Designing a nanobody against YafQ

The target is the bacterial mRNA interferase YafQ: MTSKKTAKDKRAVLPRSSDYTKEFLADWQRLSRSGRYDMGKLKQVMMLIIANDEPLGAEWVDHALSGNQWKNCRELHVGGNFLLIYRIEPLSKFEMVVFVRTGTHSELFK

The starting nanobody, numbered sequentially along its chain, is: DVQLQESGGGLVQAGGSLRLSCAASGSVSDFPEMGWWRQAPGKEREFVARIILDGLIQLADSVKGRFTISIDSAENTLALQMNRLKPEDTAVYYCFAIYSGRYWGQGTQVTVSS

Predicted starting complex, target first:
Amino acid sequence: MTSKKTAKDKRAVLPRSSDYTKEFLADWQRLSRSGRYDMGKLKQVMMLIIANDEPLGAEWVDHALSGNQWKNCRELHVGGNFLLIYRIEPLSKFEMVVFVRTGTHSELFK
Amino acid sequence: DVQLQESGGGLVQAGGSLRLSCAASGSVSDFPEMGWWRQAPGKEREFVARIILDGLIQLADSVKGRFTISIDSAENTLALQMNRLKPEDTAVYYCFAIYSGRYWGQGTQVTVSS
């Protein structure tokens, strides 16, 4: 494969490192213990974000959030009212994904 | 509130193998991440291997091809299979997990003689 700039230059994209806010870990524990949430699908999309092989598919409804409290954050829909909020931070060689919050809209946007 | 206990450390000749295990007090399937770090005398603790979300495996470049990380869900343990050991692998190896915070085991000594 040449270095030619195609629509998909996959060798220029590296996997992200990952980190978690304290709030995300609290959300994770709460959702895991409730049994009401598709944690498998949450793990799936988180792994897609970390792997960084392709842009997220349109089914995730991934979009930027506005407001100072959500600076540089993105939100996606794991399903229905079930959301994931994350941000991407640059590092020297690659990017870091920070998982910020997860849960229902009402839990996250009170 | 998560307790981690390592086992399997010891003395081994260069070229040999060891298998480390880490028992966890909570269900490993509930942890976003588990892994291994190591610290040689006089050096900073360094990353060795981790499993993220029960599916993504990451290894430090210095151990790729030699070390394998796995989770045994039935035994609720994390394992590190270390093959073709070198003297520079000598260190205290720490299990870590992420759940409501970061949790560390007490460490197990691995010594590789030349």
């Amino acid at each position: 494969m040449t270095s030619k700039k195609t629509a998909k230059d996959k060798r220029a994209v590296l996997p992200r490192s990952s980190d978690y806010t304290k709030e995300f870990l609290a959300d994770w524990q709460r959702l895991s213990r409730s049994g009401r949430y598709d944690m498998g699908k949450l793990k799936q999309v988180m792994m897609l974000i970390i792997a960084n092989d392709e842009p997220l598919g349109a089914e995730w409804v991934d979009h930027a959030l506005s407001g100072n409290q959500w600076k540089n954050c993105r939100e996606l829909h794991v399903g229905g009212n079930f959301l994931l909020i994350y941000r991407i931070e640059p590092l020297s060689k690659f990017e870091m994904v920070v998982f910020v919050r997860t849960g229902t809209h009402s839990e996250l946007f009170k | 509130d998560v307790q981690l206990q390592e086992s399997g450390g010891g003395l081994v000749q260069a070229g040999g193998s060891l298998r480390l295990s880490c028992a966890a007090s909570g269900s490993v399937s509930d942890f976003p991440e588990m892994g291994w770090w190591r610290q040689a005398p006089g050096k900073e603790r360094e990353f060795v291997a981790r499993i993220i979300l029960d599916g993504l495996i990451q290894l430090a470049d210095s151990v790729k091809g030699r070390f394998t990380i796995s989770i045994d869900s039935a035994e609720n343990t994390l394992a590190l299979q270390m093959n073709r050991l070198k003297p520079e692998d000598t260190a205290v190896y720490y299990c870590f997990a992420i759940y409501s915070g970061r949790y560390w085991g007490q460490g197990t000594q691995v010594t590789v003689s030349s």

All structures here are computed, and every effect on binding is a prediction from those structures rather than a measurement.

Problem: Trial 1 makes the mutation I52Y in the nanobody's CDR2. What does a large aromatic ring do here?

Solution: The variant is predicted to bind far more weakly, so the starting design remains the incumbent, the best so far. I52 only grazes the target's S18, Y20, M47 and I50. With tyrosine there is no reliable modelled complex, perhaps because the ring needs too much room.

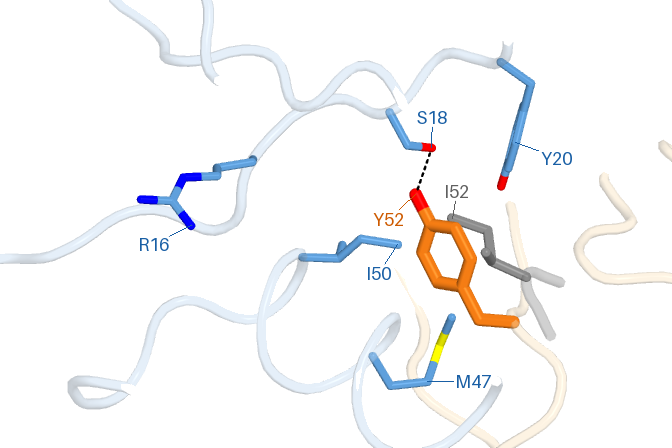
I52Y near the target's S18, Y20, M47 and I50, with the old side chain gray, the new one orange and target residues blue. Dashes in these pictures mark polar contacts in a single prediction; some don't hold up in repeat predictions, and the text doesn't count them.

Problem: Trial 2 tries P32L in CDR1. How does leucine compare with proline?

Solution: Predicted binding is tighter, and P32L joins the incumbent. Proline lies against the target's Y20 and W28. Leucine keeps both and reaches F24, while the binder's E33 also settles against Y20. The longer nonpolar side chain probably fills this aromatic pocket better.

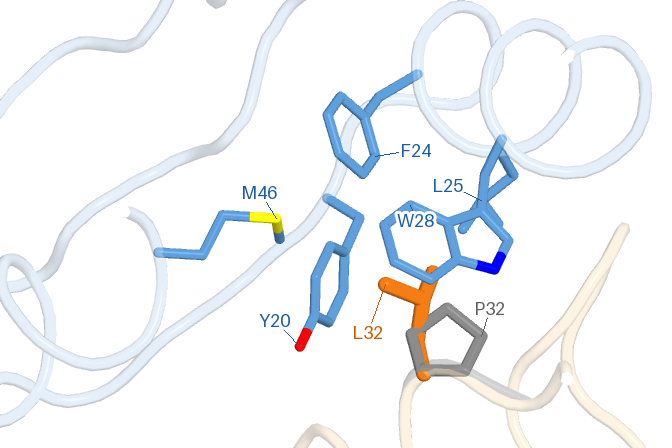
P32L with the target's Y20, F24 and W28.

Problem: Trial 3 makes L32T. What follows from a shorter, more polar side chain?

Solution: This design is predicted to bind more weakly. Threonine still meets the target's Y20 and W28 but falls short of F24, and the binder's E33 loses its packing with Y20. The gains that came with leucine disappear.

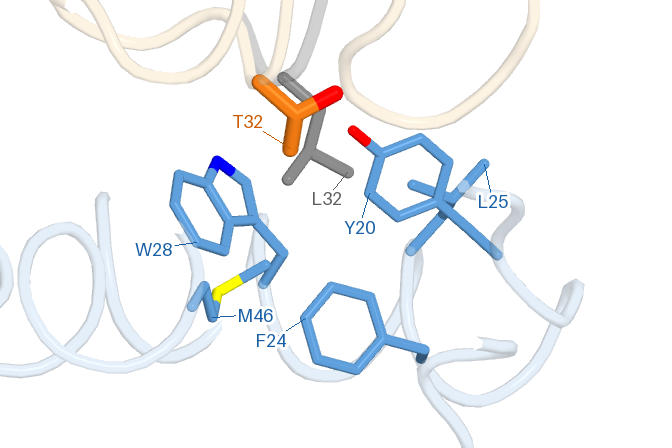
L32T with the target's Y20, F24 and W28.

Problem: Trial 4 tests L32D. What is the effect of a negative charge?

Solution: Far weaker binding is predicted, with no dependable placement of the nanobody. Aspartate would have to give up water to sit among the target's Y20, F24 and W28, which is probably costly without a positive partner.

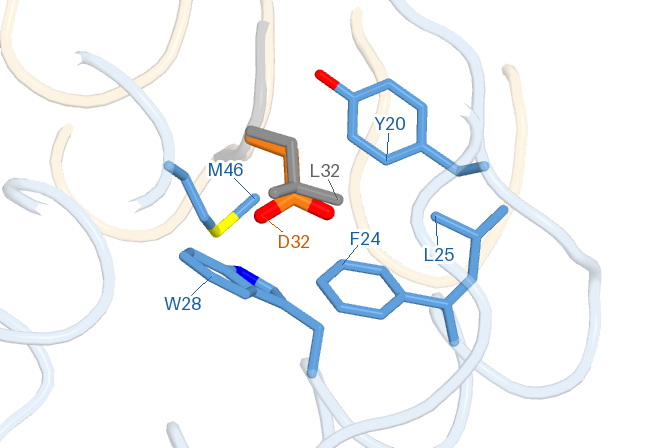
L32D laid onto the earlier design's pose, with the target's Y20, F24 and W28.

Problem: Trial 5 makes L56I in CDR2. Does the position of the branch matter?

Solution: Predicted binding is about the same, and the incumbent keeps leucine. Both side chains rest against the target's M47 and I50, so this nonpolar helix surface seems to accept either shape.

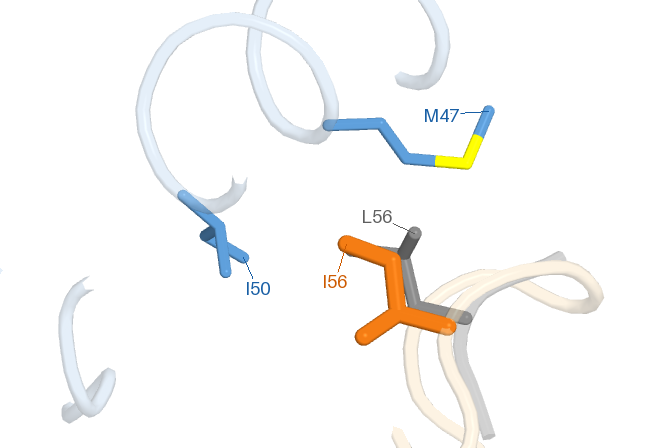
L56I with the target's M47 and I50.

Problem: Trial 6 turns to CDR3 with S100I. How does a larger, nonpolar residue fare?

Solution: It is predicted to bind far more weakly. Like serine, isoleucine touches the target's Q29, but the binder's I98 loses target L25 and its Y99 loses Q29. Elsewhere, the binder's R50 gains a hydrogen bond to target S18, and its I52 and D54 press against target I50 and K43 respectively. The added bulk may shift the nanobody at the expense of CDR3.

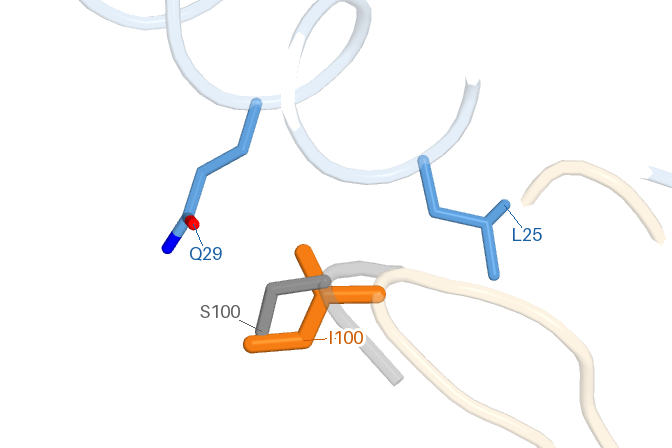
S100I with the target's L25 and Q29.

Problem: Trial 7 makes G55D in CDR2. What happens when glycine gives way to an acid?

Solution: The prediction is for far weaker binding. Glycine just brushes the target's M47, and the aspartate variant finds no convincing pose. A negative charge may be unwelcome beside that nonpolar residue and next to the binder's own D54.

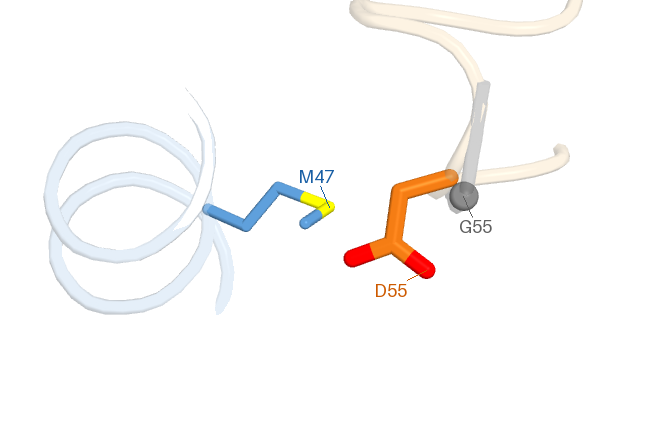
G55D laid onto the earlier design's pose, with the target's M47.

Problem: Trial 8 tries L53K in CDR2. Can lysine stand in for leucine?

Solution: The lysine variant is predicted to bind far more weakly, and its placement is uncertain. L53 nestles among the target's W28, K43, M46 and M47. Lysine would put a charge into this largely nonpolar hollow, close to the like charge of K43, which plausibly explains the loss.

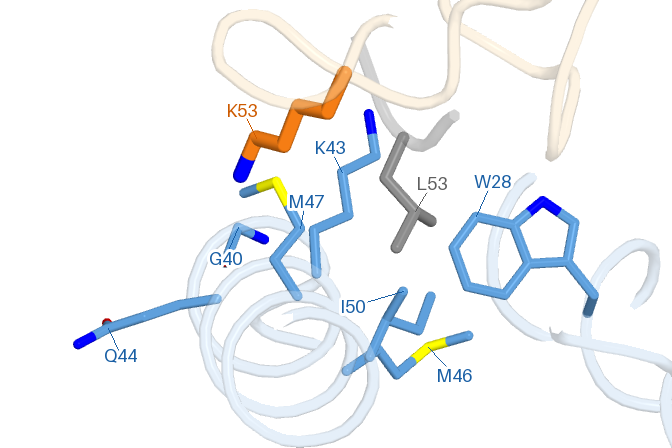
L53K laid onto the earlier design's pose, with the target's W28, K43, M46 and M47.

Problem: Trial 9 makes F31T in CDR1. What does removing this ring do?

Solution: Binding is predicted to weaken. F31 only skims the target's W28, and threonine makes no lasting contact. So light a touch hardly explains the result, and the ring may instead help shape CDR1.

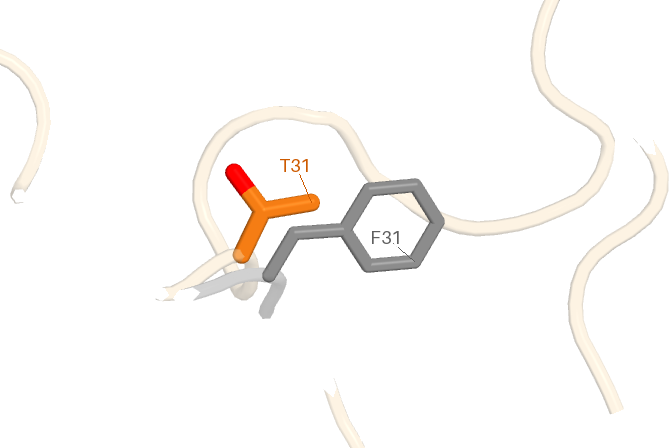
F31T, with no target residue close enough to be drawn.

Problem: Trial 10 tests S100H. How does a polar ring compare with serine?

Solution: The design is predicted to bind more weakly, though the drop is smaller than with isoleucine. Histidine keeps the contact with the target's Q29, so the contacts offer no explanation. Both replacements are larger than serine, which suggests limited room.

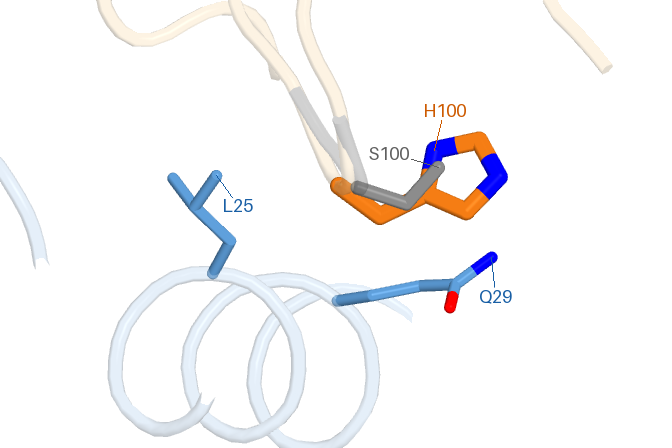
S100H with the target's L25 and Q29.

Problem: Trial 11 makes R102M in CDR3. What if this long side chain carries no charge?

Solution: Weaker binding is predicted. Arginine forms a salt bridge with D19 on a target strand, whereas methionine makes no persistent contact. The binder's I98 also loses target L25, so the charge pair may help hold CDR3 in place.

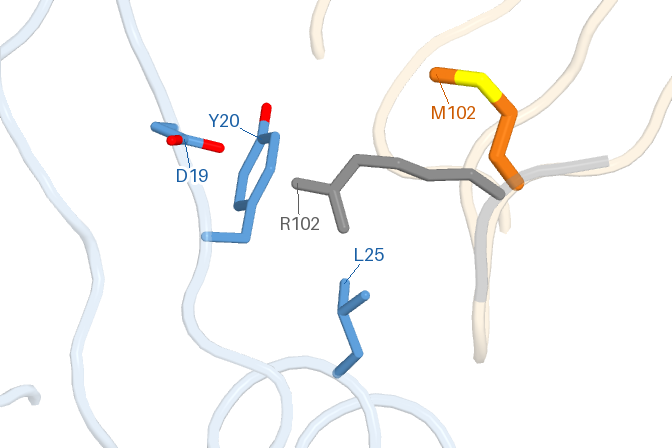
R102M with the target's D19, Y20 and L25.

Problem: Trial 12 tries L32F. How does an aromatic side chain fare among aromatic neighbours?

Solution: This variant is predicted to bind far more weakly. Phenylalanine touches the target's Y20, F24 and W28 and adds L25. However, the binder's D30 loses its backbone hydrogen bond to W28, and its E33 loses both its hydrogen bond and its packing with Y20. The ring probably pushes the rest of CDR1 out of position.

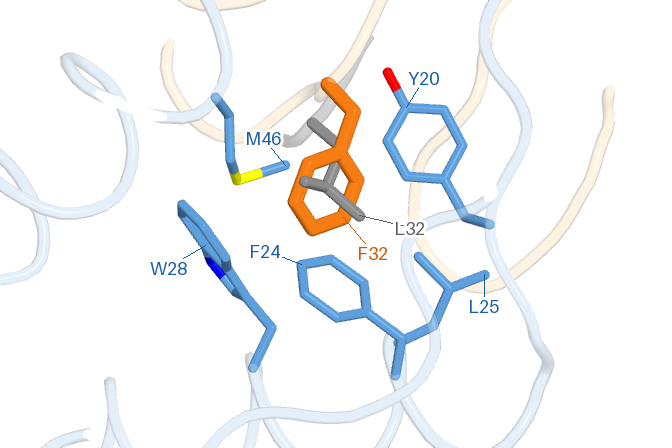
L32F with the target's Y20, F24, L25 and W28.

Problem: Trial 13 makes L32Y. What does a ring with a hydroxyl do at the same site?

Solution: Again the predicted binding is far weaker than the incumbent's, now without a trustworthy pose. Taken together, the variants suggest that the pocket at the target's Y20, F24 and W28 suits a nonpolar side chain longer than proline or threonine but slimmer than an aromatic ring.

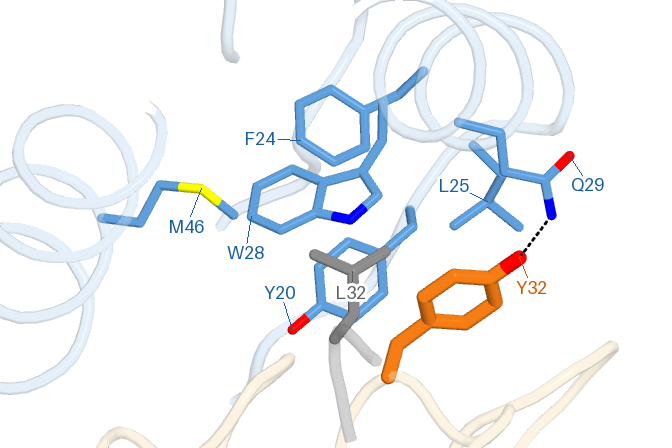
L32Y with the target's Y20, F24, L25 and W28.

Problem: Trial 14 tests Y99P in CDR3. What does proline do to this loop?

Solution: The mutant is predicted to bind far more weakly and cannot be placed with confidence. Y99 lies along the target's W28 and Q29. Proline removes that broad surface and may also distort the loop's backbone.

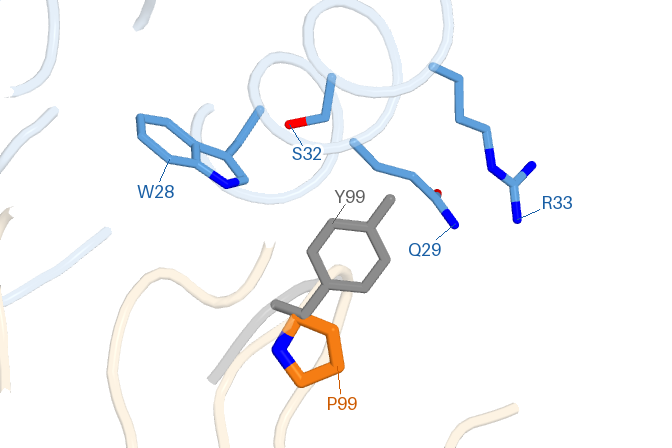
Y99P laid onto the earlier design's pose, with the target's W28 and Q29.

Problem: Trial 15 makes I52F. How does a purely nonpolar ring behave here?

Solution: Predicted binding weakens, though less than with tyrosine. Where isoleucine made only light contacts, phenylalanine sits firmly against the target's I50, and the binder's D54 leans on target K43. But the binder's S29 loses its backbone hydrogen bond to K43, and its E33 loses packing with target Y20. The bulk seems to unsettle CDR1.

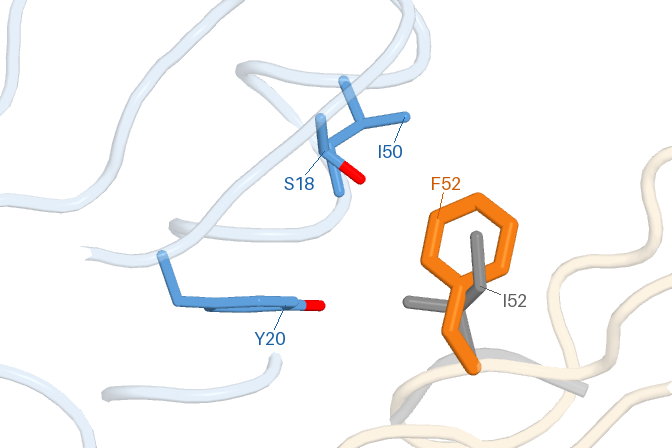
I52F with the target's S18, Y20 and I50.

Problem: Trial 16 tries I52D. What about a small, charged residue instead?

Solution: It is predicted to bind far more weakly, and no reliable complex emerges. Bulk cannot be the cause here, but charge is probably a poor match for the target's Y20, M47 and I50. The position appears to favor a compact nonpolar residue.

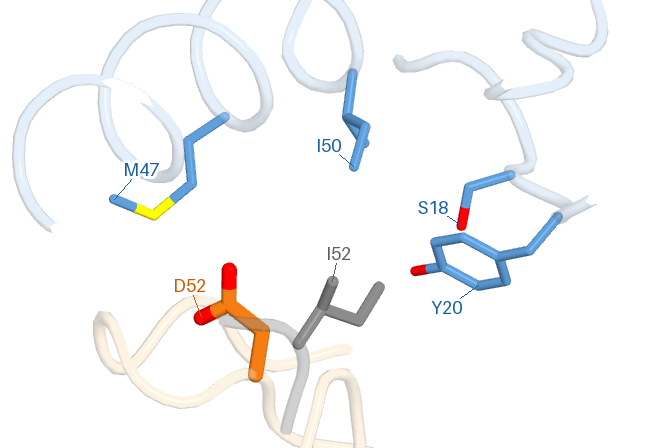
I52D laid onto the earlier design's pose, with the target's S18, Y20, M47 and I50.

Problem: Trial 17 makes G55R. What does a long, positive side chain do in place of glycine?

Solution: The design is predicted to bind more tightly and becomes the incumbent, carrying both P32L and G55R. Arginine turns a glancing touch with the target's M47 into close packing, with no salt bridge of its own to the target. Unlike aspartate, it can probably lay a nonpolar stem along the methionine while keeping its charge in water.

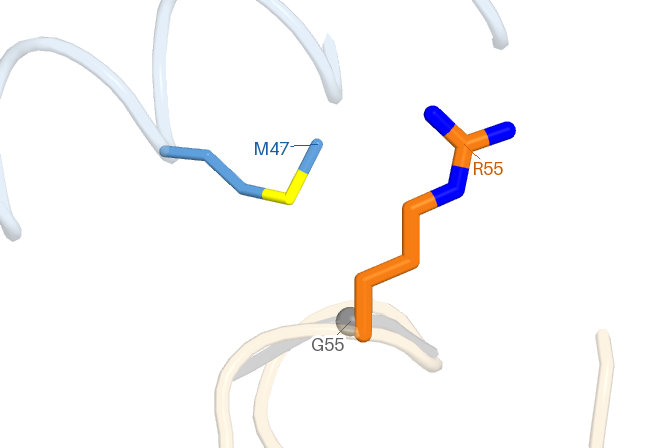
G55R with the target's M47.

Problem: Trial 18 tests Y99I. Can a branched nonpolar residue replace the ring?

Solution: Far weaker binding is predicted. Isoleucine gives up the target's W28 and Q29 and only grazes L25. With proline also faring poorly, tyrosine's reach and flat face seem to be what this helix needs.

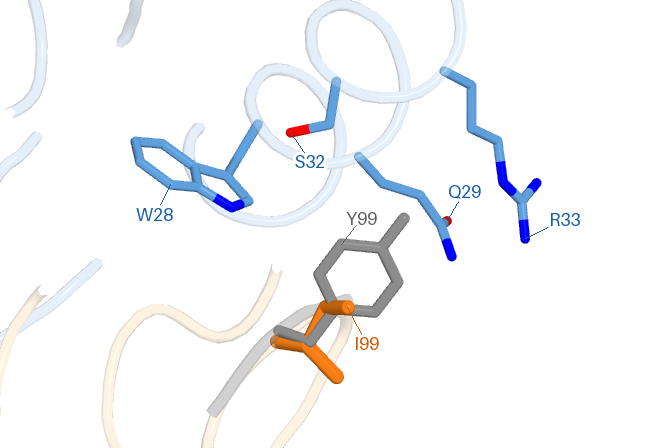
Y99I with the target's W28 and Q29.

Problem: Trial 19 makes S29R in CDR1. What does arginine change here?

Solution: Predicted binding hardly moves, and the incumbent keeps serine. Both versions make a backbone hydrogen bond to the target's K43, which may be why the side chain matters little.

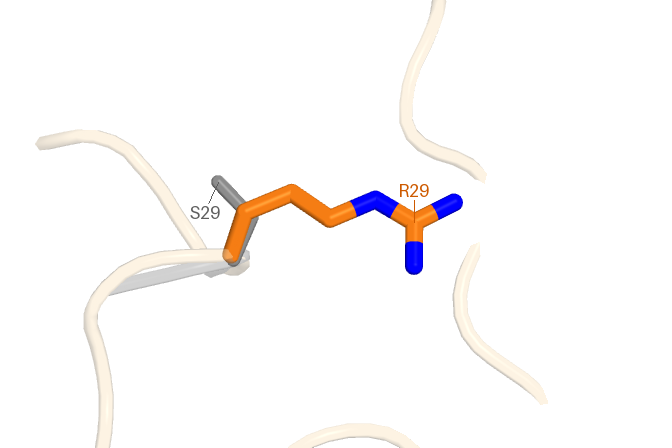
S29R, with no target residue close enough to be drawn.

The best design overall carries P32L and G55R, and is predicted to bind far more tightly than the start: DVQLQESGGGLVQAGGSLRLSCAASGSVSDFLEMGWWRQAPGKEREFVARIILDRLIQLADSVKGRFTISIDSAENTLALQMNRLKPEDTAVYYCFAIYSGRYWGQGTQVTVSS

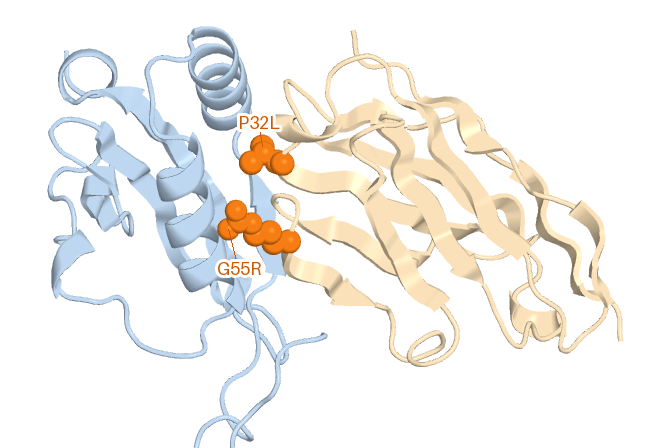
The whole final complex, with the target pale blue, the binder pale orange and the side chains that differ from the start as orange spheres.

The predictions favor a binder that covers YafQ's nonpolar surface with well-sized side chains. Leucine at binder position 32 suits the target's Y20, F24 and W28, and leucine at 53 suits its W28, K43, M46 and M47. Nearby, the favored binder residues are a compact isoleucine at 52, arginine at 55 against target M47, and leucine or isoleucine at 56 against target I50. In CDR3, they are tyrosine at 99 along target W28 and Q29, a small serine at 100, and arginine at 102 paired with target D19.

The predictions also favor keeping the binder's F31 and the CDR1 hydrogen bonds to the target's Y20, W28 and K43. They argue against aromatic rings at binder positions 32 and 52, acids at 32, 52 and 55, lysine at 53 and extra bulk at 100, and against gaining a contact at the cost of those its neighbours already make.